# Exploring a nanobody interface with a 2OG dioxygenase domain

The target is an isopenicillin N synthase-like Fe(2+) 2OG dioxygenase domain-containing protein from Pentapetalae.

Target sequence: MRDLVKISVRKLGPHLLAPTGSDLRRYGKEGTVFAGYHYDLNFLTIHGRSRFPGLSIWLRNGLKMEVKVPVGCLLIQAGKQIEWLTAGECMAGMHEVVVTNRTTDAIKRALEQKCSLWRVSSTLFAHIASDAVLKPLGHFSESPLASKYPPICAGEYVEQELADINLKGNKGA

Starting nanobody, numbered sequentially rather than by an antibody scheme: EVQLVESGGGLVQAGESLRLSCAASGSDISKSAAGWYRQPPGKQREGVAAIKRDGSTAYAESVKGRFAISKANAKNTVYLQMNSLRPEDTAVYYCKVLTLRGAYWGQGTQVTVSS

The predicted pose of the binder on its target:
């Protein structure tokens, strides 16, 4: 953990604070997709609590669960950069934001209470600097899984996401 | 937010062609690398084709010369042209697009090639 704190403090890239809103009056039908199935490519994503449910995550065993954030808490999601630094101890998890039946129940309650139907959240996308080298740090480098996470420059990581198509000796076009 | 929808799959005879489409919404794919992956029955997902931001392409050895990936930025869509299909190409095909926010996947489209 100490080495993760060192790299995140010394070699941070630009962070993005992104307020988002979805108008559930217009887009509140069950099944409406606000964010499709994905994993994050950054270091950490930090979400504020939303008044309306709809975020689902997939656990490592493949189980899907809808997330509940207690009052006074933040939700923190791992991106691929922290997965790399921890040799997979922290994995970038698949997630999506969809209008569920719990979302429609919350819409009903908000209508009865004459409250706003805007699903608002503020999200911080934390990044490691593009010139930093990602590799398992400290005792994560001793993990049996460390060989799955070879050193890579953070700014070049996108090509690593597609490298499984070029597994054997492709050097480009 | 970003969503990907694949289409164009189906049942075809060996030797025929199919064109898969991956329509993106919520992100401009002109700035994104993209790829096609497939999961054959009972096997793990494998990479098939990639197109990088600079337009360069790469292919799995098993599909080189038969498959072609392309982007139509005006339609915000990634394509996979699949020619000379073989029964071993039978799989669920998935689109992947790499944006600044994350790596997004479609829900997949089934391709079945009968002998």
């Amino acid at each position: 953990m100490r080495d993760l704190v060192k790299i995140s403090v010394r070699k941070l890239g630009p962070h993005l604070l992104a307020p988002t809103g979805s108008d559930l009056r217009r887009y509140g039908k069950e099944g409406t997709v606000f964010a499709g199935y994905h994993y994050d490519l950054n270091f950490l994503t930090i979400h504020g609590r939303s008044r309306f449910p709809g975020l689902s995550i997939w656990l490592r065993n493949g189980l899907k669960m809808e997330v509940k954030v207690p009052v006074g808490c933040l939700l923190i999601q791992a991106g691929k950069q922290i997965e790399w630094l921890t040799a997979g101890e922290c994995m970038a998890g698949m997630h999506e934001v969809v209008v569920t039946n719990r979302t429609t129940d919350a819409i009903k309650r908000a209508l009865e209470q004459k409250c706003s139907l805007w699903r608002v959240s503020s999200t911080l996308f934390a990044h490691i600097a593009s010139d930093a080298v990602l590799k398992p740090l400290g005792h994560f480098s001793e993990s049996p899984l460390a060989s799955k996470y070879p050193p890579i420059c953070a700014g070049e990581y996108v090509e690593q996401e597609l490298a499984d198509i070029n597994l054997k000796g492709n050097k480009g076009a | 937010e970003v969503q990907l929808v694949e289409s164009g799959g189906g049942l075809v005879q060996a030797g025929e062609s199919l064109r898969l489409s991956c329509a993106a919404s919520g992100s401009d794919i002109s700035k994104s690398a993209a790829g096609w992956y497939r999961q054959p029955p009972g096997k793990q997902r494998e990479g098939v084709a990639a197109i990088k931001r600079d337009g360069s392409t790469a292919y799995a050895e098993s599909v080189k010369g038969r498959f072609a990936i392309s982007k139509a930025n005006a339609k915000n869509t990634v394509y996979l042209q699949m020619n000379s299909l073989r029964p071993e190409d039978t799989a669920v095909y998935y689109c992947k697009v790499l944006t600044l926010r994350g790596a997004y996947w479609g829900q997949g489209t089934q391709v079945t090639v009968s002998s």

Every structure here, and every gain, loss or lack of change, is computed rather than measured.

## 1. What follows from changing the binder's Gly102 to Ile and Ala103 to Phe?

Result: The pair is predicted to be severely damaging. In the parent sequence, CDR3 residue Ala103 makes a backbone hydrogen bond with target Tyr39 and rests against Tyr39 and Leu41, while Gly102 only skims the surface. The design cannot be placed reliably on the target. Crowding is plausible, but either replacement could be responsible.

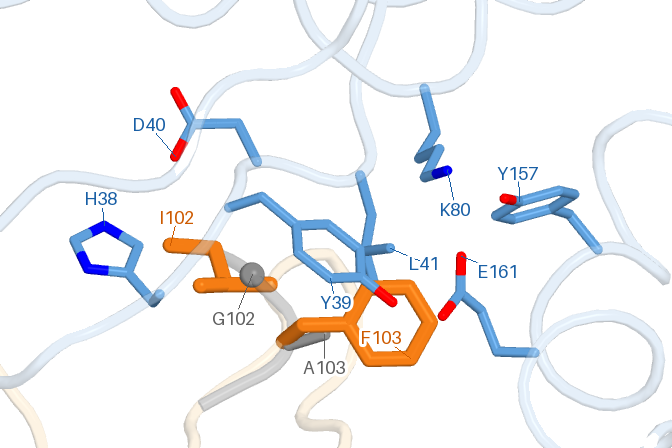
Gly102 to Ile and Ala103 to Phe, laid onto the parent's pose near target Tyr39, Asp40 and Leu41, with old side chains gray, new ones orange and target residues blue. In every panel, a dashed line is a polar contact in that particular model; the text counts only contacts that most of the models share.

## 2. Does Arg101 to Ile in the binder's CDR3 make a difference?

Result: The design ranks about level with the parent sequence, which stays. Arg101 hardly reaches the target, whereas isoleucine meets target Phe125 and forms a backbone hydrogen bond with Leu41. Framework Tyr37 of the binder loses its hydrogen bond to the target's Glu161 backbone, perhaps offsetting the gain.

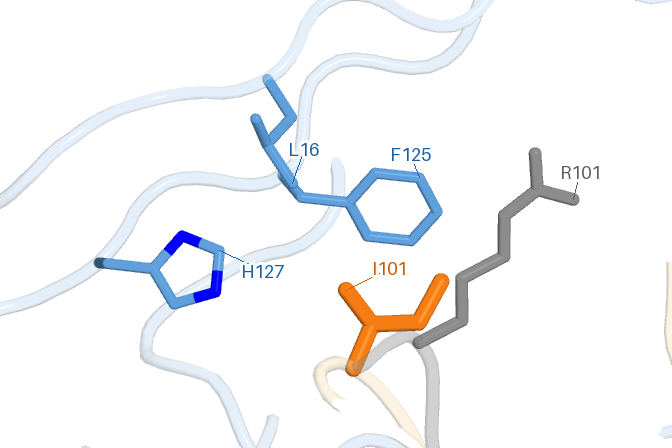
Arg101 to Ile, with target Leu16, Phe125 and His127.

## 3. How does the binder fare with Ala103 to Leu alone?

Result: This is predicted to impair binding greatly. Alanine's backbone pairing with target Tyr39 gives way to a model with no dependable binding position. Since nothing else is replaced, the likely lesson is that this closely paired stretch accommodates a methyl group better than a branched chain.

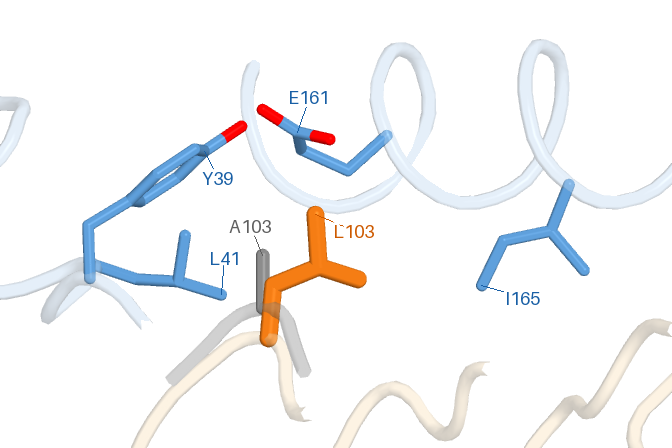
Ala103 to Leu, with target Tyr39, Leu41 and Glu161.

## 4. What about Gly102 to Arg in the binder?

Result: The replacement is predicted to be advantageous, and this design becomes the parent sequence. Where glycine offers almost nothing, arginine forms a salt bridge with target Asp40, hydrogen-bonds to His38 and lies against Phe125. Neighboring binder Arg101 also gains contact with target Leu16. A long, positive side chain appears to suit this mix of acidic and aromatic groups.

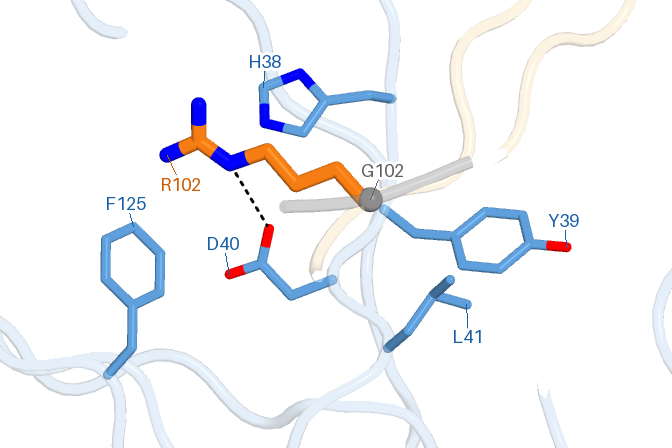
Gly102 to Arg, with target His38, Asp40 and Phe125.

## 5. What if the binder's CDR3 takes Leu98 to Val, Arg101 to Leu and Arg102 to Ala?

Result: The design ranks higher, and all three replacements carry forward. Val98 keeps leucine's contacts with target Glu161 and Leu162 but lets go of Val158. Leu101 retains Phe125 and the backbone bond to Leu41, losing Leu16 and His127. Ala102 touches only His38, so the salt bridge is evidently dispensable in this combination. These reduced contacts do not explain the gain, and no single replacement can be credited.

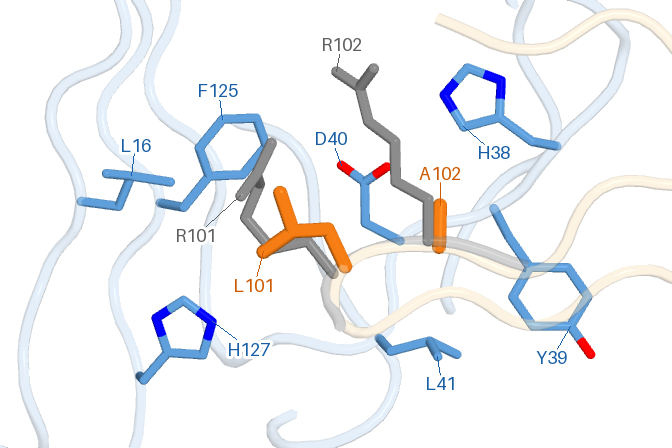
Arg101 to Leu and Arg102 to Ala, with target Leu16, His38, Asp40 and Phe125.

## 6. How does Arg53 to Pro affect the binder's CDR2?

Result: It is predicted to be tolerated, with no benefit, so the parent sequence stands. Arginine only grazes target Val158 and Glu159, and proline makes no consistent contact, suggesting that little depends on this arginine. Binder Val98 picks up target Val158.

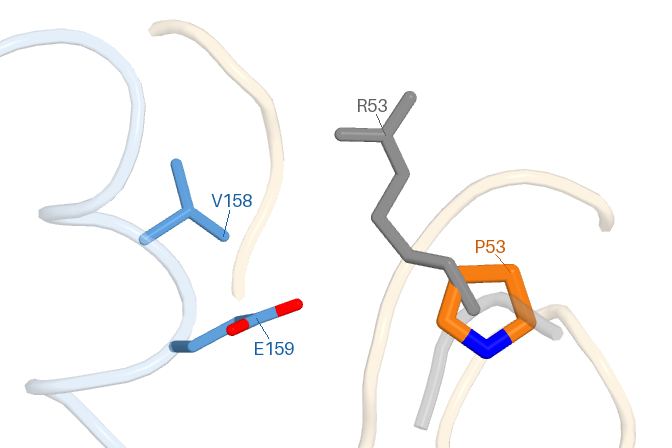
Arg53 to Pro, with target Val158 and Glu159.

## 7. What do Ser56 to Tyr and Ala102 to Met do for the binder?

Result: The ranking is essentially unchanged, and neither is kept. In CDR2, Tyr56 reaches target Gly169, where serine only brushed Gly172. Met102 adds target Phe125 to alanine's contact with His38. There seems to be room for a flexible chain at 102, although the extra contact brings no net reward here.

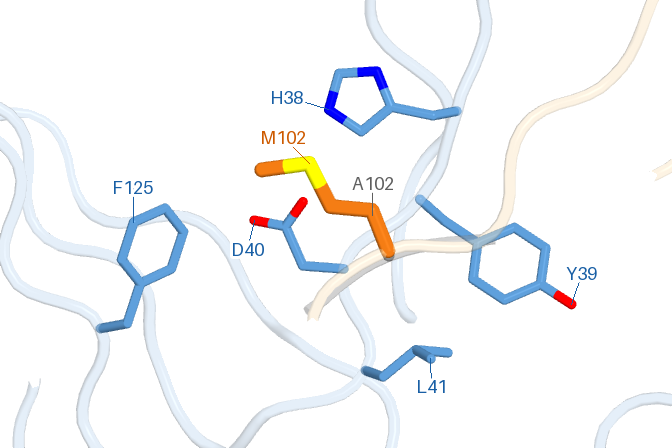
Ala102 to Met, with target His38 and Phe125.

## 8. What happens with Arg53 to Tyr and Val98 to Glu in the binder?

Result: The design ranks far lower. Tyr53 settles against target Val158 and Glu159, which arginine scarcely reached. Glu98 trades valine's contacts with Glu161 and Leu162 for Val158 and brings its negative charge close to Glu161. Binder Lys96 loses its hydrogen bond to the Glu161 backbone, and binder Tyr37 loses packing against target Leu162 and Asp164. Repulsion is a likely contributor, though the replacements are not separated.

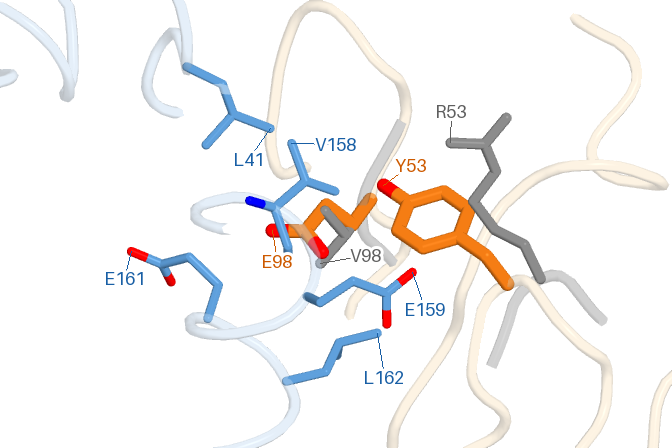
Val98 to Glu and Arg53 to Tyr, with target Val158, Glu159, Glu161 and Leu162.

## 9. Does Ala58 to Gly in the binder's CDR2 matter?

Result: The change is predicted to be tolerated but is not adopted. Alanine only skirts target Ile165 and Asn170, and glycine is similarly marginal near Ile165, Asn166 and Leu167. Removing such a lightly used methyl group probably costs little.

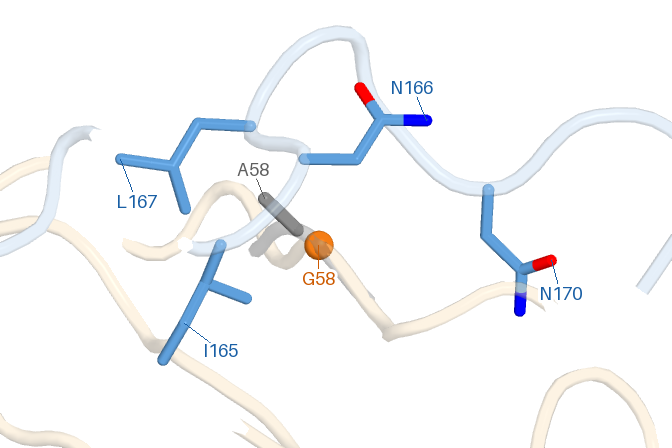
Ala58 to Gly, with target Ile165, Asn166, Leu167 and Asn170.

## 10. How do Ala33 to Ile and Tyr59 to Val change the binder's standing?

Result: Together they are predicted to improve binding, giving a new parent sequence. In CDR1, Ala33 hardly reaches target Leu162, but isoleucine fits against Val158, Glu159 and Leu162 on the target's helix. In CDR2, Val59 gives up a backbone hydrogen bond to target Asn170 and merely brushes Asn166. Binder Val98 shifts from Leu162 to Val158. Better hydrophobic coverage of the helix is a plausible reason, though Ile33 is not tested alone.

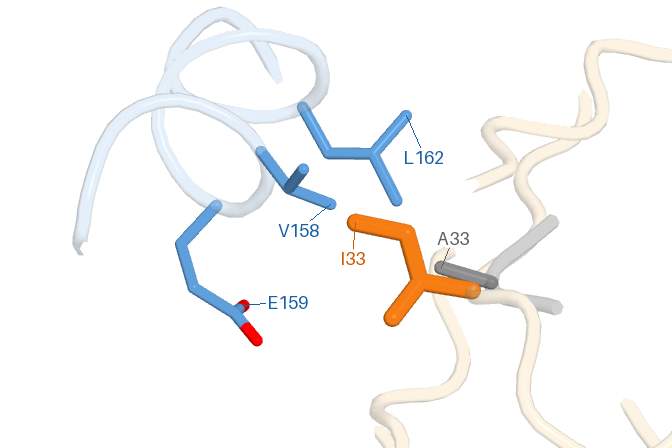
Ala33 to Ile, with target Val158, Glu159 and Leu162.

## 11. What comes of Ile33 to Tyr, Ala50 to Val and Ala102 to Gly in the binder?

Result: The combination is predicted to be highly damaging. Tyr33 keeps isoleucine's helix contacts and adds a hydrogen bond to target Glu159. Val50 in CDR2 meets Leu162 and Ile165, as alanine does, while Gly102 loses His38. The contacts do not readily account for so large a drop, though added bulk against the helix or a looser CDR3 might.

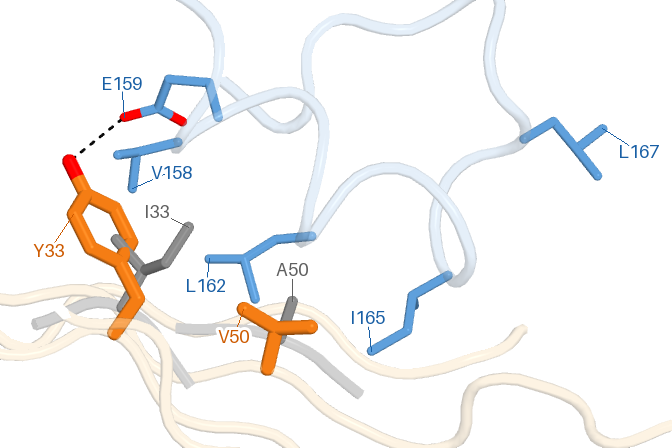
Ile33 to Tyr and Ala50 to Val, with target Val158, Glu159, Leu162 and Ile165.

## 12. How does the binder respond to Ala102 to Leu and Ala103 to Leu?

Result: It ranks much lower than the parent sequence. Leu102 adds target Asp40 to its His38 contact. Leu103 preserves the backbone bond with Tyr39 and extends to Leu41 and Glu161, but binder Lys96 loses its hydrogen bond to Tyr39. Leucine at 103 may intrude on that polar network, consistent with design 3, although Leu102 could contribute.

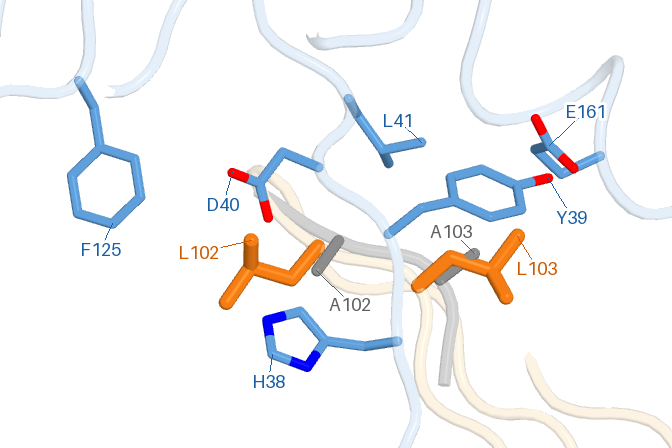
Ala103 to Leu and Ala102 to Leu, with target His38, Tyr39, Asp40, Leu41 and Glu161.

## 13. What is the effect of binder replacements Lys52 to Phe, Val98 to Lys and Leu101 to His?

Result: They are predicted to impair binding sharply. CDR2 residue 52 goes from marginal contact to nothing consistent. Lys98 keeps valine's contacts and adds target Leu41, a salt bridge with Glu161 and hydrogen bonds to the Tyr157 and Val158 backbone. His101 keeps the backbone bond to Leu41 but loses Leu16 and Phe125. Binder Tyr37 also loses its bond to target Asp164, and binder Ala50 and Ala58 leave Ile165 and Leu167, respectively. These losses may outweigh the new charge pair.

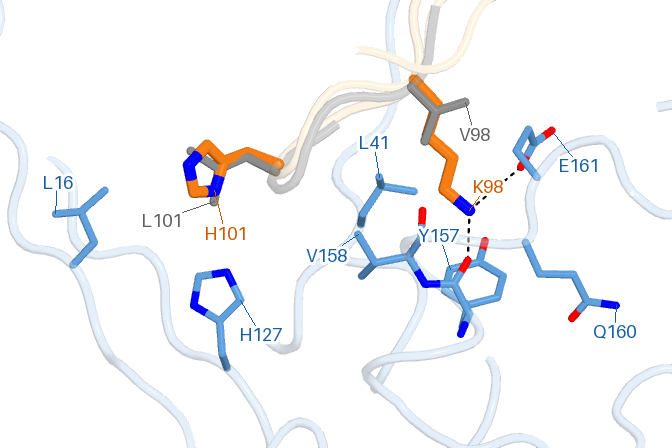
Val98 to Lys and Leu101 to His, with target Leu16, Leu41, Tyr157, Val158 and Glu161.

## 14. What if the binder carries Gly35 to Asp, Leu101 to Phe and Tyr104 to Ser?

Result: A large drop in ranking follows. Gly35 in CDR1 sits just off target Leu162 and Ile165, whereas aspartate meets Leu162 and hydrogen-bonds to the Ala163 backbone. Phe101 exchanges Leu16 and Phe125 for His127, and Ser104 in CDR3 largely loses tyrosine's contact with His38. Binder Tyr37 parts from target Leu162 and Asp164 and meets Ala163, suggesting a shifted helix. No one replacement can be singled out.

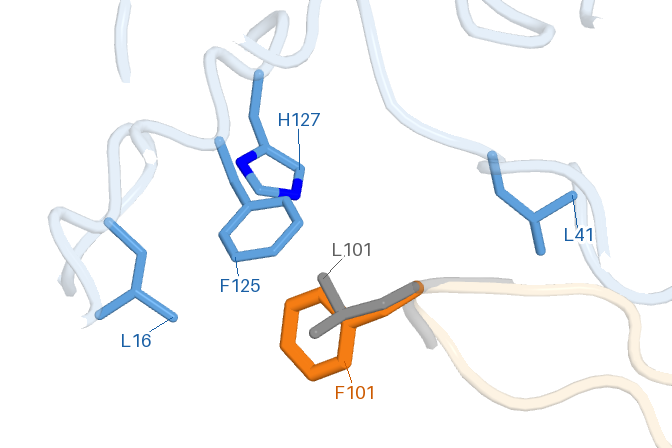
Leu101 to Phe, with target Leu16, Phe125 and His127.

## 15. Where do Ala58 to Tyr and Tyr104 to Phe leave the binder?

Result: The pair is predicted to be tolerated, and the parent sequence remains. Tyr58 swaps alanine's contact with target Leu167 for Asn166, Asn170 and Lys171, while binder Thr57 and Glu61 gain hydrogen bonds to target Gly172 and Asn170, respectively. This extra engagement of the target's tail brings no net gain. Phe104 still lies against His38, suggesting that tyrosine's hydroxyl is dispensable.

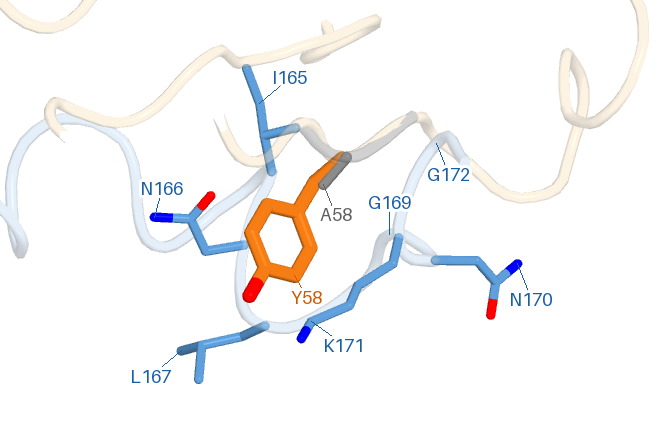
Ala58 to Tyr, with target Asn166, Leu167, Asn170 and Lys171.

## 16. How do Thr57 to Ile, Val98 to Ile and Tyr104 to Ala play out in the binder?

Result: This design ranks far lower. CDR2 residue 57 has no lasting contact before or after. Ile98 adds target Leu162 to Val158 and Glu161, but Ala104 all but loses His38, and binder Lys96 no longer bonds to target Tyr39. Removing the ring at 104 is a plausible cause, echoing design 14, though neither design isolates it.

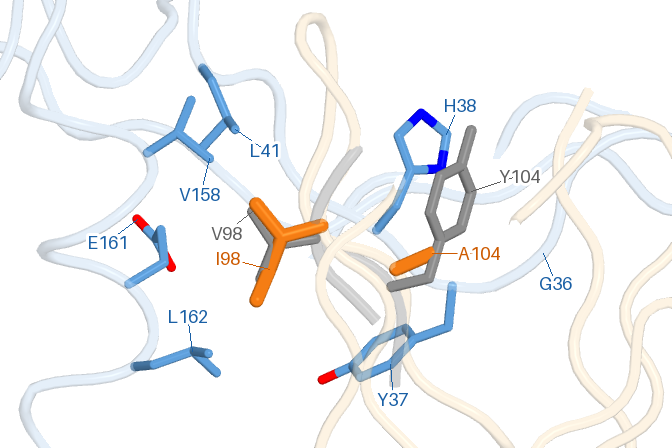
Val98 to Ile and Tyr104 to Ala, with target His38, Val158, Glu161 and Leu162.

## 17. What does Thr99 to Ile do in the binder's CDR3?

Result: The replacement is predicted to impair binding. Threonine only grazes target Leu41 and Val158, and isoleucine has no stable contact. Binder Lys96 and Tyr104 even gain packing with target Glu161 and Gly36, respectively. The contacts leave the decline unexplained, although threonine might help shape the loop.

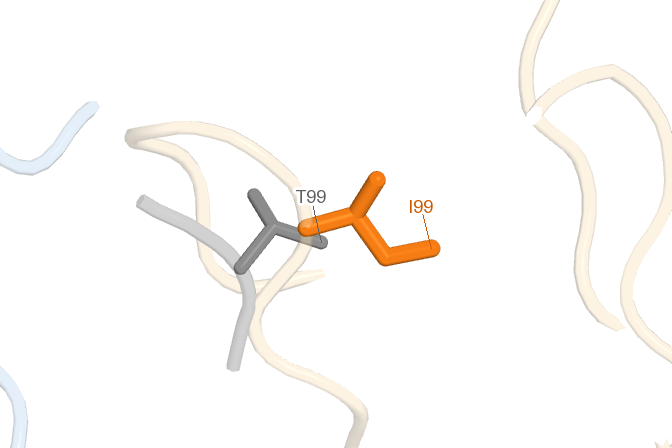
Thr99 to Ile, with no target residue close enough to draw.

## 18. What results from Gly35 to Tyr and Tyr104 to Lys in the binder?

Result: These replacements are predicted to be severely damaging. In the parent sequence, Gly35 lies near target Leu162 and Ile165, and Tyr104 rests on His38. The new design has no reliable modelled placement. A ring at 35 may crowd the helix, and lysine lacks a flat face for His38, but their effects cannot be separated.

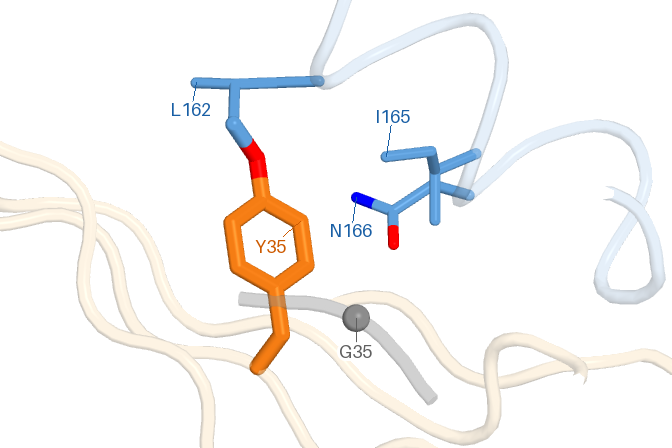
Gly35 to Tyr, with target Leu162, Ile165 and Asn166.

## What does this target want from a binder?

Design 10 is the best overall, ranking far above the start with a confidently predicted interface. It carries Ala33 to Ile, Tyr59 to Val, Leu98 to Val, Arg101 to Leu and Gly102 to Ala.

Final sequence: EVQLVESGGGLVQAGESLRLSCAASGSDISKSIAGWYRQPPGKQREGVAAIKRDGSTAVAESVKGRFAISKANAKNTVYLQMNSLRPEDTAVYYCKVVTLLAAYWGQGTQVTVSS

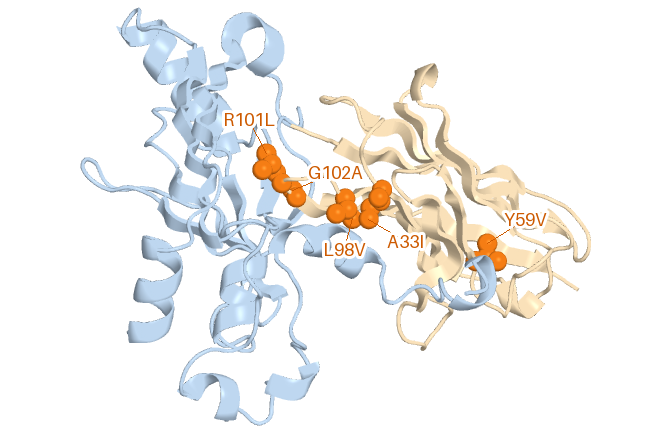
The final complex, with the target pale blue, the binder pale orange and side chains that differ from the start as orange spheres.

The predictions favor preserving the backbone pairing of binder Val2, Leu101, Ala103 and Trp105 with target Gly36, Leu41, Tyr39 and Tyr37, respectively. Along this stretch they favor alanine at binder position 103, an aromatic ring at 104 against target His38, and leucine at 101 beside target Leu16 and Phe125. Position 102 is more accommodating, with alanine, arginine and methionine all appearing in well-ranked designs.

Against the target's helix around Val158 and Leu162, the favored binder has modest hydrophobic side chains: Ile33, Ala50 and Val98. It also keeps two polar anchors, neither directly tested: binder Lys96 with target Tyr39 and Glu161, and binder Tyr37 with target Asp164.

The predictions argue against enlarging binder Ala103 or replacing Thr99 with isoleucine. Less certainly, because the replacements come in combinations, they disfavor either charge at 98, replacing Gly35 and losing the ring at 104. Added contacts with the target's tail bring no predicted advantage in these designs.